The target is ribosome maturation factor RimM from Bacillota: MCLKYNRRKMEKIKIGRIVNAVALRGEVKVYNYSGYRERYEELEQIFVEDKKYEIEKVRYQQQMVILKLSGVDDRNAAEAMKNKDIFITEDDLLELPEDTFYIRDLIGLSVIDEEKEQILGTIKDVLQPSSQDLYVVRLAKGGEVLIPVVSEFVKEVSLEKGYVKVRLIKGMIEDED

The starting design is a 74-residue minibinder: GKEEKFRMAQSYLDQMIAIAEKAKNGSEEEKQDALNELYDLYIKIALTIPGMTGEEFVKIMRQAMRIVKDFYNQ

Predicted complex (target, then binder):
Amino acid sequence: MCLKYNRRKMEKIKIGRIVNAVALRGEVKVYNYSGYRERYEELEQIFVEDKKYEIEKVRYQQQMVILKLSGVDDRNAAEAMKNKDIFITEDDLLELPEDTFYIRDLIGLSVIDEEKEQILGTIKDVLQPSSQDLYVVRLAKGGEVLIPVVSEFVKEVSLEKGYVKVRLIKGMIEDED
Amino acid sequence: GKEEKFRMAQSYLDQMIAIAEKAKNGSEEEKQDALNELYDLYIKIALTIPGMTGEEFVKIMRQAMRIVKDFYNQ
Repeated sequence: MCLKYNRRKMEKIKIGRIVNAVALRGEVKVYNYSGYRERYEELEQIFVEDKKYEIEKVRYQQQMVILKLSGVDDRNAAEAMKNKDIFITEDDLLELPEDTFYIRDLIGLSVIDEEKEQILGTIKDVLQPSSQDLYVVRLAKGGEVLIPVVSEFVKEVSLEKGYVKVRLIKGMIEDED
Repeated sequence: GKEEKFRMAQSYLDQMIAIAEKAKNGSEEEKQDALNELYDLYIKIALTIPGMTGEEFVKIMRQAMRIVKDFYNQ
């Protein structure tokens, strides 16, 4: 359900995950997967398990987003939503800040070695651990590489041209000879 | 210099090994915290090594990548 594209249908885009209920009036604490957390202030509605909820209020606590959702008015209702993912639809896509991308738009891009001017593979996933993103790249010749999304390694991202240019170092690819 | 960078990269790798081992049987939250820490250390190693030559540096980078991949697939 939170996984997959149906081939030709409008897809839902995961932008967060509810990790806790906040004690006050049914608020939920959300781990943000979006490029920036202020996006929640621009949204009118979100989906949890295919049910639509209107966003009544957004506030922040440290690095987390705290949401008040319509109809989620007490602690029990908020607790029932714990560990569930938050989605939006393609129709709810908003213009992103410069150099910010939805993860779904990055998946499938060709990854090009800048120095060799050769295709290495494609982006399979984007990981967002602490402060730095990692591209998971499925290599054309087999295996995977994890590339830190920092200017040292990621030189260009072009959705229009369908690629990401990178510069790697030895050892990142196990069988790179 | 080069010797200092090698000691730094090795130290980061040693930390990765210890973190992965300690968190192996941890709670879901402990494993997620460890994974984030492993990614951060992997990034530090990747930023310490650029431009260096020598098989010992390449081995450190390969080991760091393997630790992350193995832990992620648990």

The site is a patch of RimM strands and loops. It offers nonpolar side chains, including Leu127, Leu134, Leu146, Phe153 and Ile169, alongside the acidic Glu144, Glu152 and Glu174. The binder lays its second and third helices across this surface.

All structures and binding changes here are computed by a model, and none is measured. Each round alters the parent, meaning the best design so far, and substitutions always refer to the binder.

Round 1: what does A46N+R62Y do? Ala46, in helix 2, rests against target Phe153, while Arg62, in helix 3, grazes the target loop around Gly171 and Glu174.

Prediction: The variant is a far poorer predicted binder and is dropped. The model cannot place it reliably, so there are no new contacts to interpret. A polar asparagine may fit badly against a phenylalanine ring, but either substitution could be responsible.

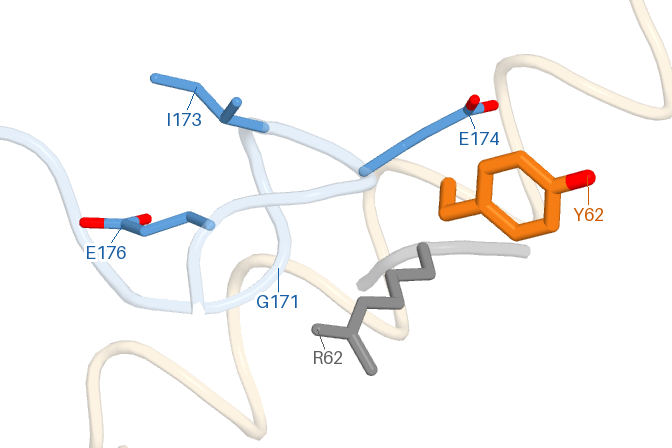
R62Y near target Gly171, Ile173, Glu174 and Glu176, with the variant overlaid on the parent's pose (old side chain gray, new one orange, target residues blue). Throughout, dashed lines are the polar contacts of just the one model drawn; only those that persist from model to model count as bonds in the text.

Round 2: how does Y39W fare? Tyr39, in helix 2, lies against target Leu127, Pro129 and Leu134.

Prediction: Computed binding is about the same, and the parent stays. Tryptophan keeps those contacts and also reaches target Tyr31, which suggests that the patch has room for a larger ring but gains little from it.

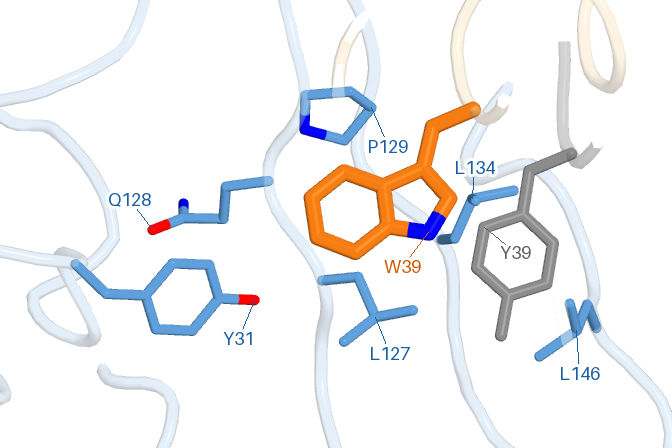
Y39W among target Tyr31, Leu127, Pro129, Leu134 and Leu146.

Round 3: what happens with N36F+D40N? In helix 2, Asn36 brushes target Pro129 and Ser130, and Asp40 hydrogen-bonds to that serine.

Prediction: The pair is expected to hurt and is set aside. The binder adopts a different pose, with Phe36 against target Ile169, Gly171 and Met172, and Asn40 lacking a consistent partner. The new ring may prefer another nonpolar patch, or losing the aspartate may loosen the original arrangement.

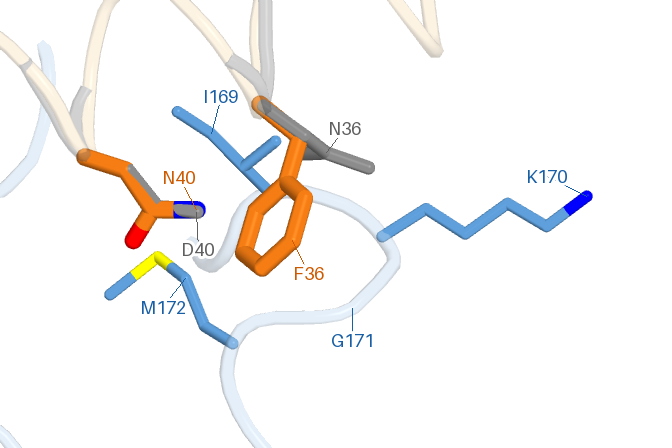
N36F+D40N with target Ile169, Lys170, Gly171 and Met172, the parent overlaid on the new pose.

Round 4: what about R62V+K69E, both in helix 3? Arg62 skims the target's Glu174 loop, while Lys69 leans on target Glu144 and hydrogen-bonds to its backbone.

Prediction: This variant is predicted to bind more weakly, so the parent stands. The pose is again different, with Val62 meeting target Glu152 and Glu69 just reaching target Ile169. Removing two positive charges and adding a negative one plausibly suits this acidic surface poorly.

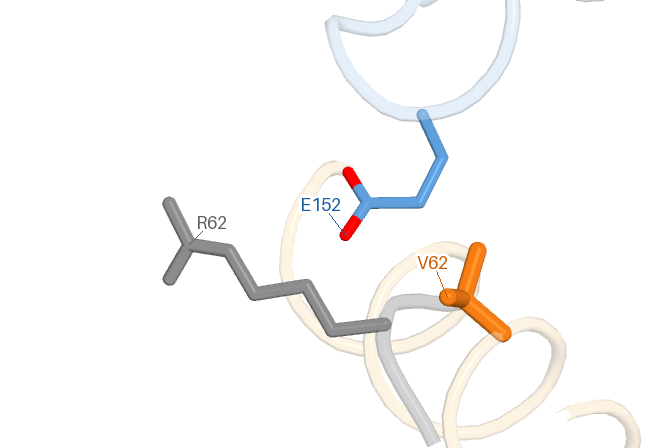
R62V beside target Glu152, with the parent overlaid on the new pose.

Round 5: does L47Y change anything? Leu47, in helix 2, sits against target Glu152.

Prediction: The calculation has no real preference, and leucine stays. Tyr47 contacts target Val150 instead, apparently exchanging one contact for another of similar worth.

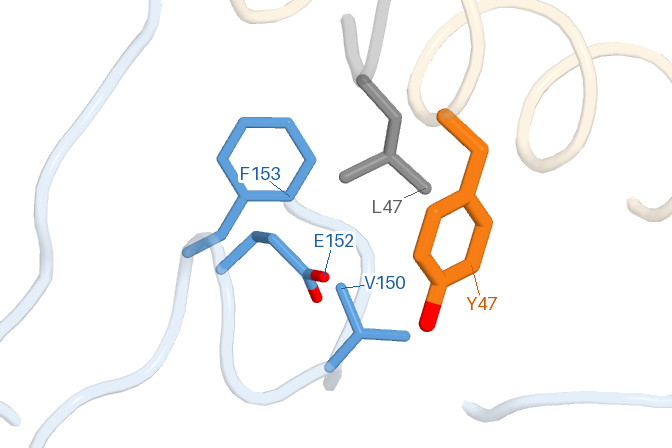
L47Y near target Val150, Glu152 and Phe153.

Round 6: how does I43A+L47F compare? Ile43, in helix 2, nestles against target Gln132, Leu134 and Pro148, and Leu47 touches target Glu152.

Prediction: Modelled binding is weaker, and neither substitution is kept. Ala43 retains only target Gln132, while Phe47 meets target Val150. Binder Asp40 gains hydrogen bonds to target Ser130 and Ser131, but binder Arg66 loses its salt bridge to target Glu174. The missing isoleucine bulk is a likely cause, although it is not tested alone.

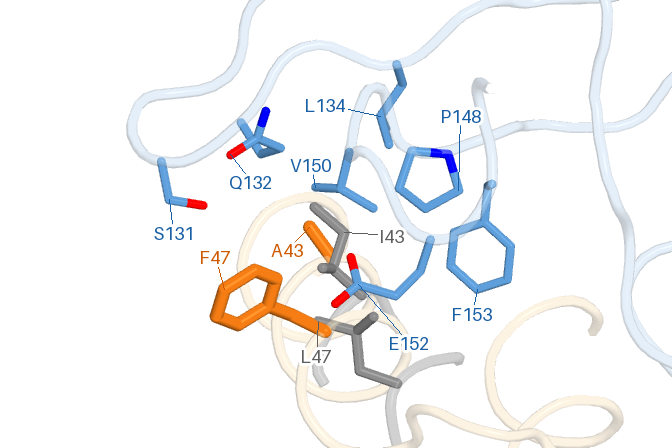
I43A+L47F with target Gln132, Leu134, Pro148, Val150 and Glu152.

Round 7: what does K69L do? The parent's Lys69 lies along target Glu144 and donates a hydrogen bond to its backbone.

Prediction: The variant is predicted to bind far more tightly and becomes the parent. Leu69 gives up the hydrogen bond but touches both Glu144 and Leu146 of the target. The pose shifts: binder Arg62 gains contact with target Met172 and a salt bridge to Glu174, and binder Tyr72 hydrogen-bonds to target Asp125. Binder Ile43 and Met61 lose target Pro148 and Met172, respectively. Leucine probably suits the strand's nonpolar surface and avoids the cost of partly burying a charge, though the shifted pose may also contribute.

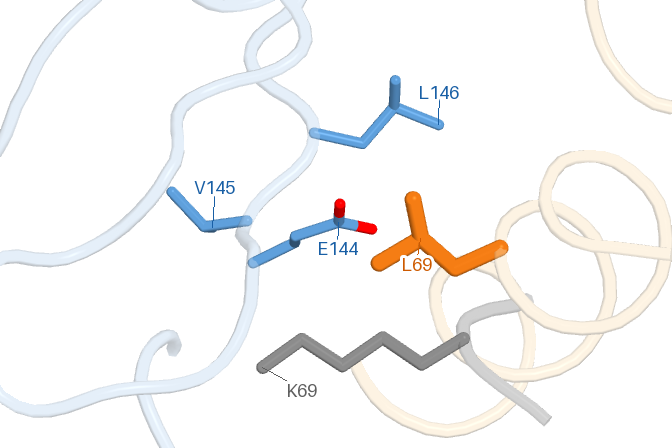
K69L against target Glu144, Val145 and Leu146.

Round 8: what follows from L69H? Leu69 rests on target Glu144 and Leu146.

Prediction: Histidine is disfavored by the calculation, so leucine remains. His69 finds no lasting contact, and packing is reshuffled elsewhere, with binder Ile43 replacing Ala46 against target Pro148. A polar ring seems a poorer match than leucine for target Leu146.

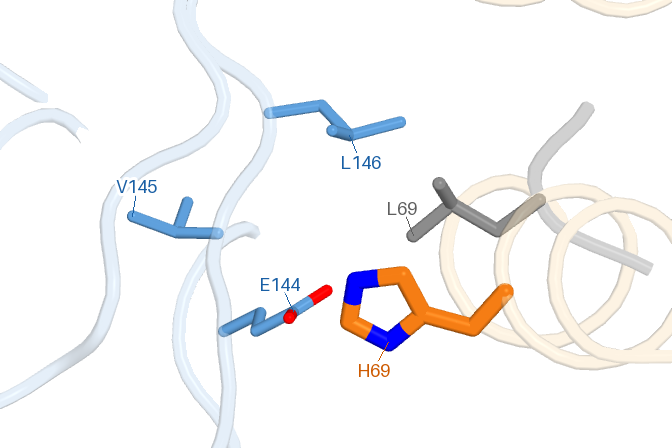
L69H beside target Glu144, Val145 and Leu146.

Round 9: how does I43S+R62M fare? Ile43 touches target Gln132 and Leu134. Arg62 now lies on target Met172, hydrogen-bonds to the Gly171 backbone and forms a salt bridge with Glu174.

Prediction: This is a poorer predicted binder, and the parent is unchanged. Ser43 keeps only target Gln132, and Met62 only target Met172. Lost nonpolar packing at one position and lost polar bonds at the other could both matter.

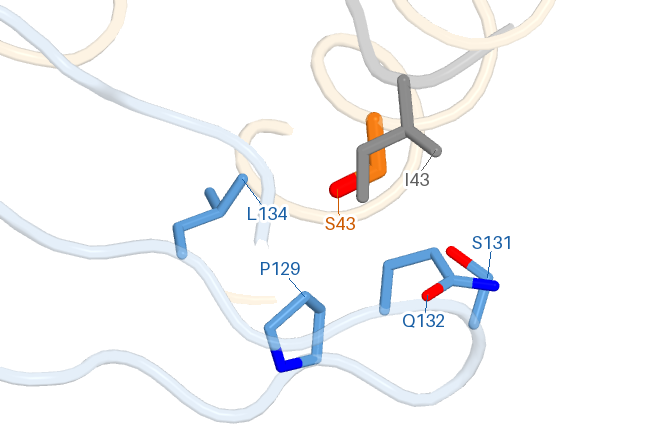
I43S near target Pro129, Ser131, Gln132 and Leu134.

Round 10: does R66K make a difference? In this parent, Arg66 of helix 3 makes only glancing contact with target Glu174.

Prediction: Expected binding is essentially unchanged, and arginine stays. Lys66 has no stable partner, while binder Gln32 picks up target Met64. A swap that preserves charge at a lightly engaged position probably disturbs little.

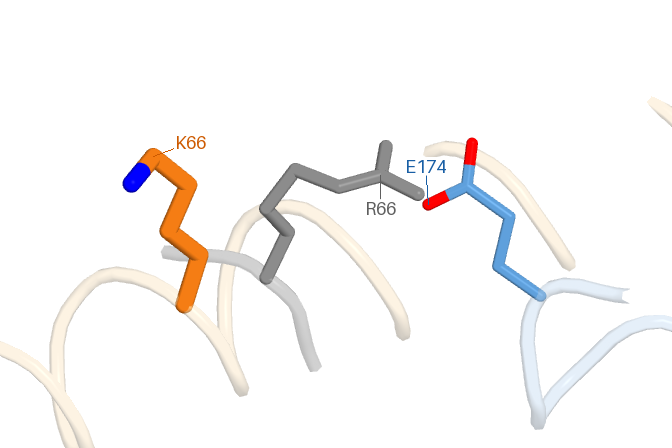
R66K near target Glu174.

Round 11: what about R62S alone? Arg62 engages target Gly171, Met172 and Glu174.

Prediction: The substitution is expected to hurt and is not kept. Ser62 scarcely reaches target Gly171, and binder Pro50 loses target Glu152. Serine appears too short to replace the packing and polar bonds that arginine supplies along this loop.

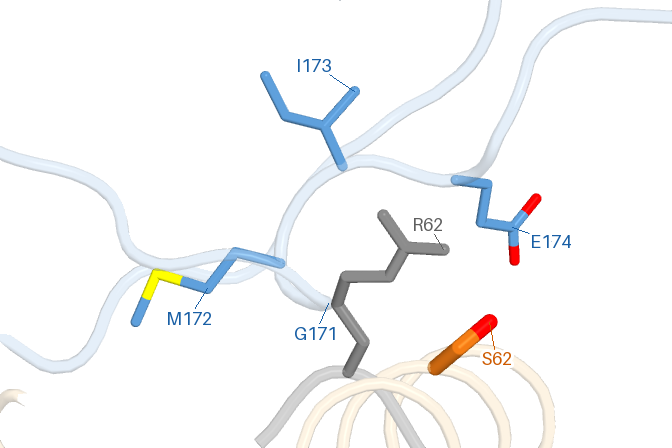
R62S with target Gly171, Met172, Ile173 and Glu174.

Round 12: what does M65F+N73H do in helix 3? Met65 lies on target Val145 and Leu146, and Asn73 hydrogen-bonds to target Glu144.

Prediction: The calculation disfavors the pair, leaving the parent in place. His73 preserves the hydrogen bond, but Phe65 loses target Leu146. Among other changes, binder Arg62 loses its hydrogen bond to target Gly171. A rigid ring may fit awkwardly against the strand, though the histidine could share the blame.

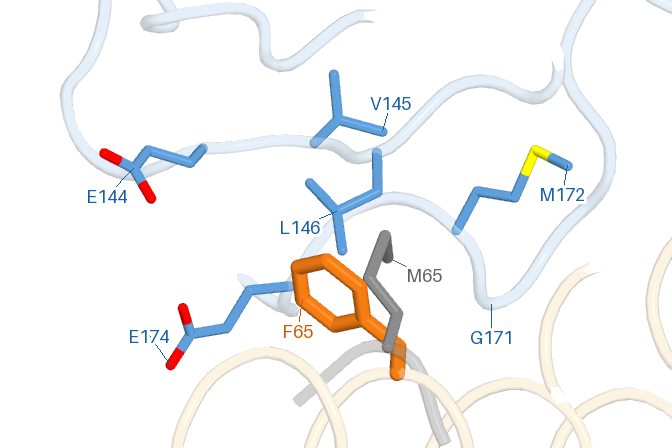
M65F among target Glu144, Val145, Leu146 and Met172.

Round 13: how does P50L+M65G compare? Pro50, in the loop between helices 2 and 3, touches target Glu152, while Met65 rests on target Val145 and Leu146.

Prediction: This is a better predicted binder and becomes the parent. Leu50 reaches target Phe153 as well as Glu152, whereas Gly65 only brushes target Leu146. Binder Ile43, Val58 and Met61 gain target Pro148, Lys170 and Ile169, respectively, while some contacts go, including binder Arg62's hydrogen bond to target Gly171. Leucine against the aromatic ring may supply the gain, or removing bulk at position 65 may let the helices settle differently.

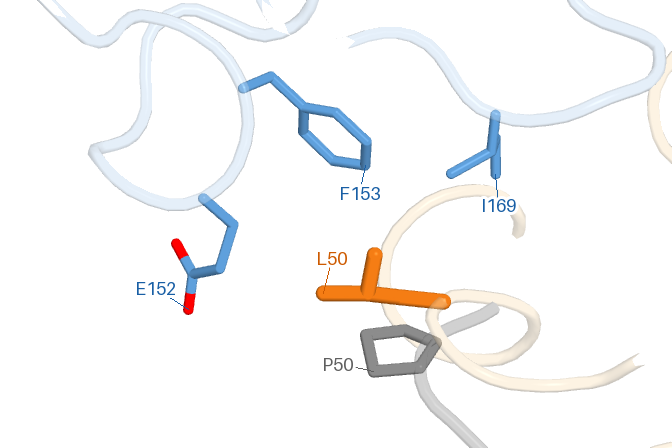
P50L with target Glu152, Phe153 and Ile169, the parent overlaid on the new pose.

Round 14: what happens with D33N+Y39A in helix 2? Asp33 has no regular target partner, and Tyr39 covers target Leu127, Pro129 and Leu134.

Prediction: Computed binding is stronger, and both substitutions are carried forward. Asn33 grazes target Met64, and Ala39 keeps only target Pro129. Binder Asn36 and Asp40 now press against target Pro129 and Ser130, respectively, and binder Arg62 forms a backbone-to-backbone hydrogen bond with target Gly171. A smaller residue may let the helix sit closer to the target's Pro129 loop, and removing a negative charge may also help. The pair does not separate these effects.

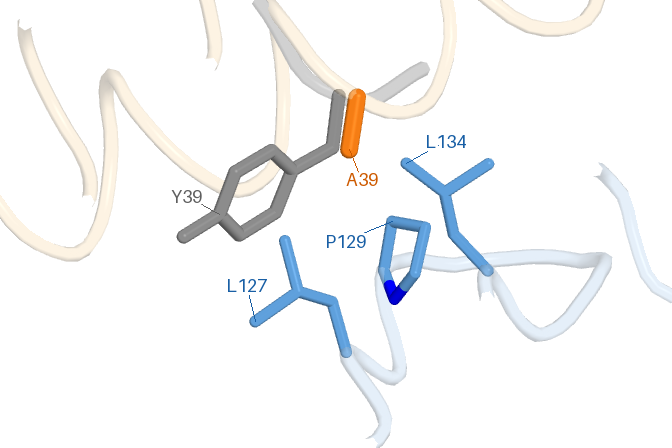
Y39A beside target Leu127, Pro129 and Leu134.

Round 15: how does E29L+R62L fare? Glu29, in helix 2, hydrogen-bonds to target Asn20 and forms a salt bridge with target Lys29. Arg62 touches target Glu174 and bonds through its backbone to target Gly171.

Prediction: Modelled binding is about level, so the parent stays. Leu29 rests on target Asn20, and Leu62 on target Gly171 and Glu174. Nonpolar contact may make up for the lost polar bonds, or the two substitutions may offset each other.

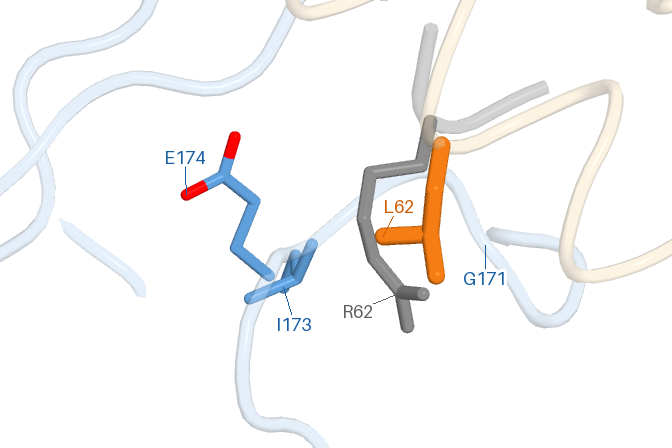
R62L near target Gly171, Ile173 and Glu174.

The best design overall is the one from round 14, carrying D33N+Y39A+P50L+M65G+K69L. It is a far better predicted binder than the start, and its interface is modelled with confidence.

Its sequence is: GKEEKFRMAQSYLDQMIAIAEKAKNGSEEEKQNALNELADLYIKIALTILGMTGEEFVKIMRQAGRIVLDFYNQ

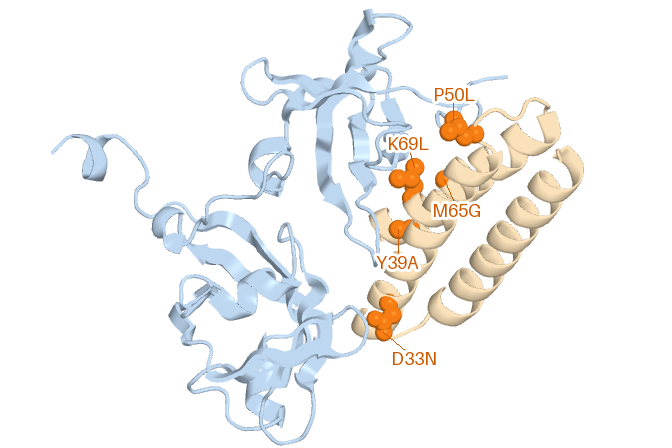
The whole final complex, with the target pale blue, the binder pale orange and side chains that differ from the start as orange spheres.

So what does RimM want from a binder? The predictions most clearly favor leucine at binder position 69, against target Glu144 and Leu146, over lysine or histidine. They also favor Leu50, beside target Phe153, together with Gly65, and a small Ala39 together with a neutral Asn33. Each of these is supported only as a pair.

In the modelled interface, binder Tyr42 and Ile43 cover the target's nonpolar Leu134 and Pro148, Met61 meets target Ile169 and Met172, and Tyr72 lies by target Asp125 and Leu127. Binder Asp40 and Asn73 add hydrogen bonds to target Ser130 and Glu144, respectively. Position 62 seems to need enough length to reach target Glu174, which arginine has and serine lacks.

The calculation disfavors variants that shrink binder Ile43, put asparagine at 46, put phenylalanine at 65, replace Asp40 or make position 69 acidic, though each of these comes with a second substitution. Larger rings at binder positions 39 and 47 bring no predicted gain, so fit appears to matter more than added bulk.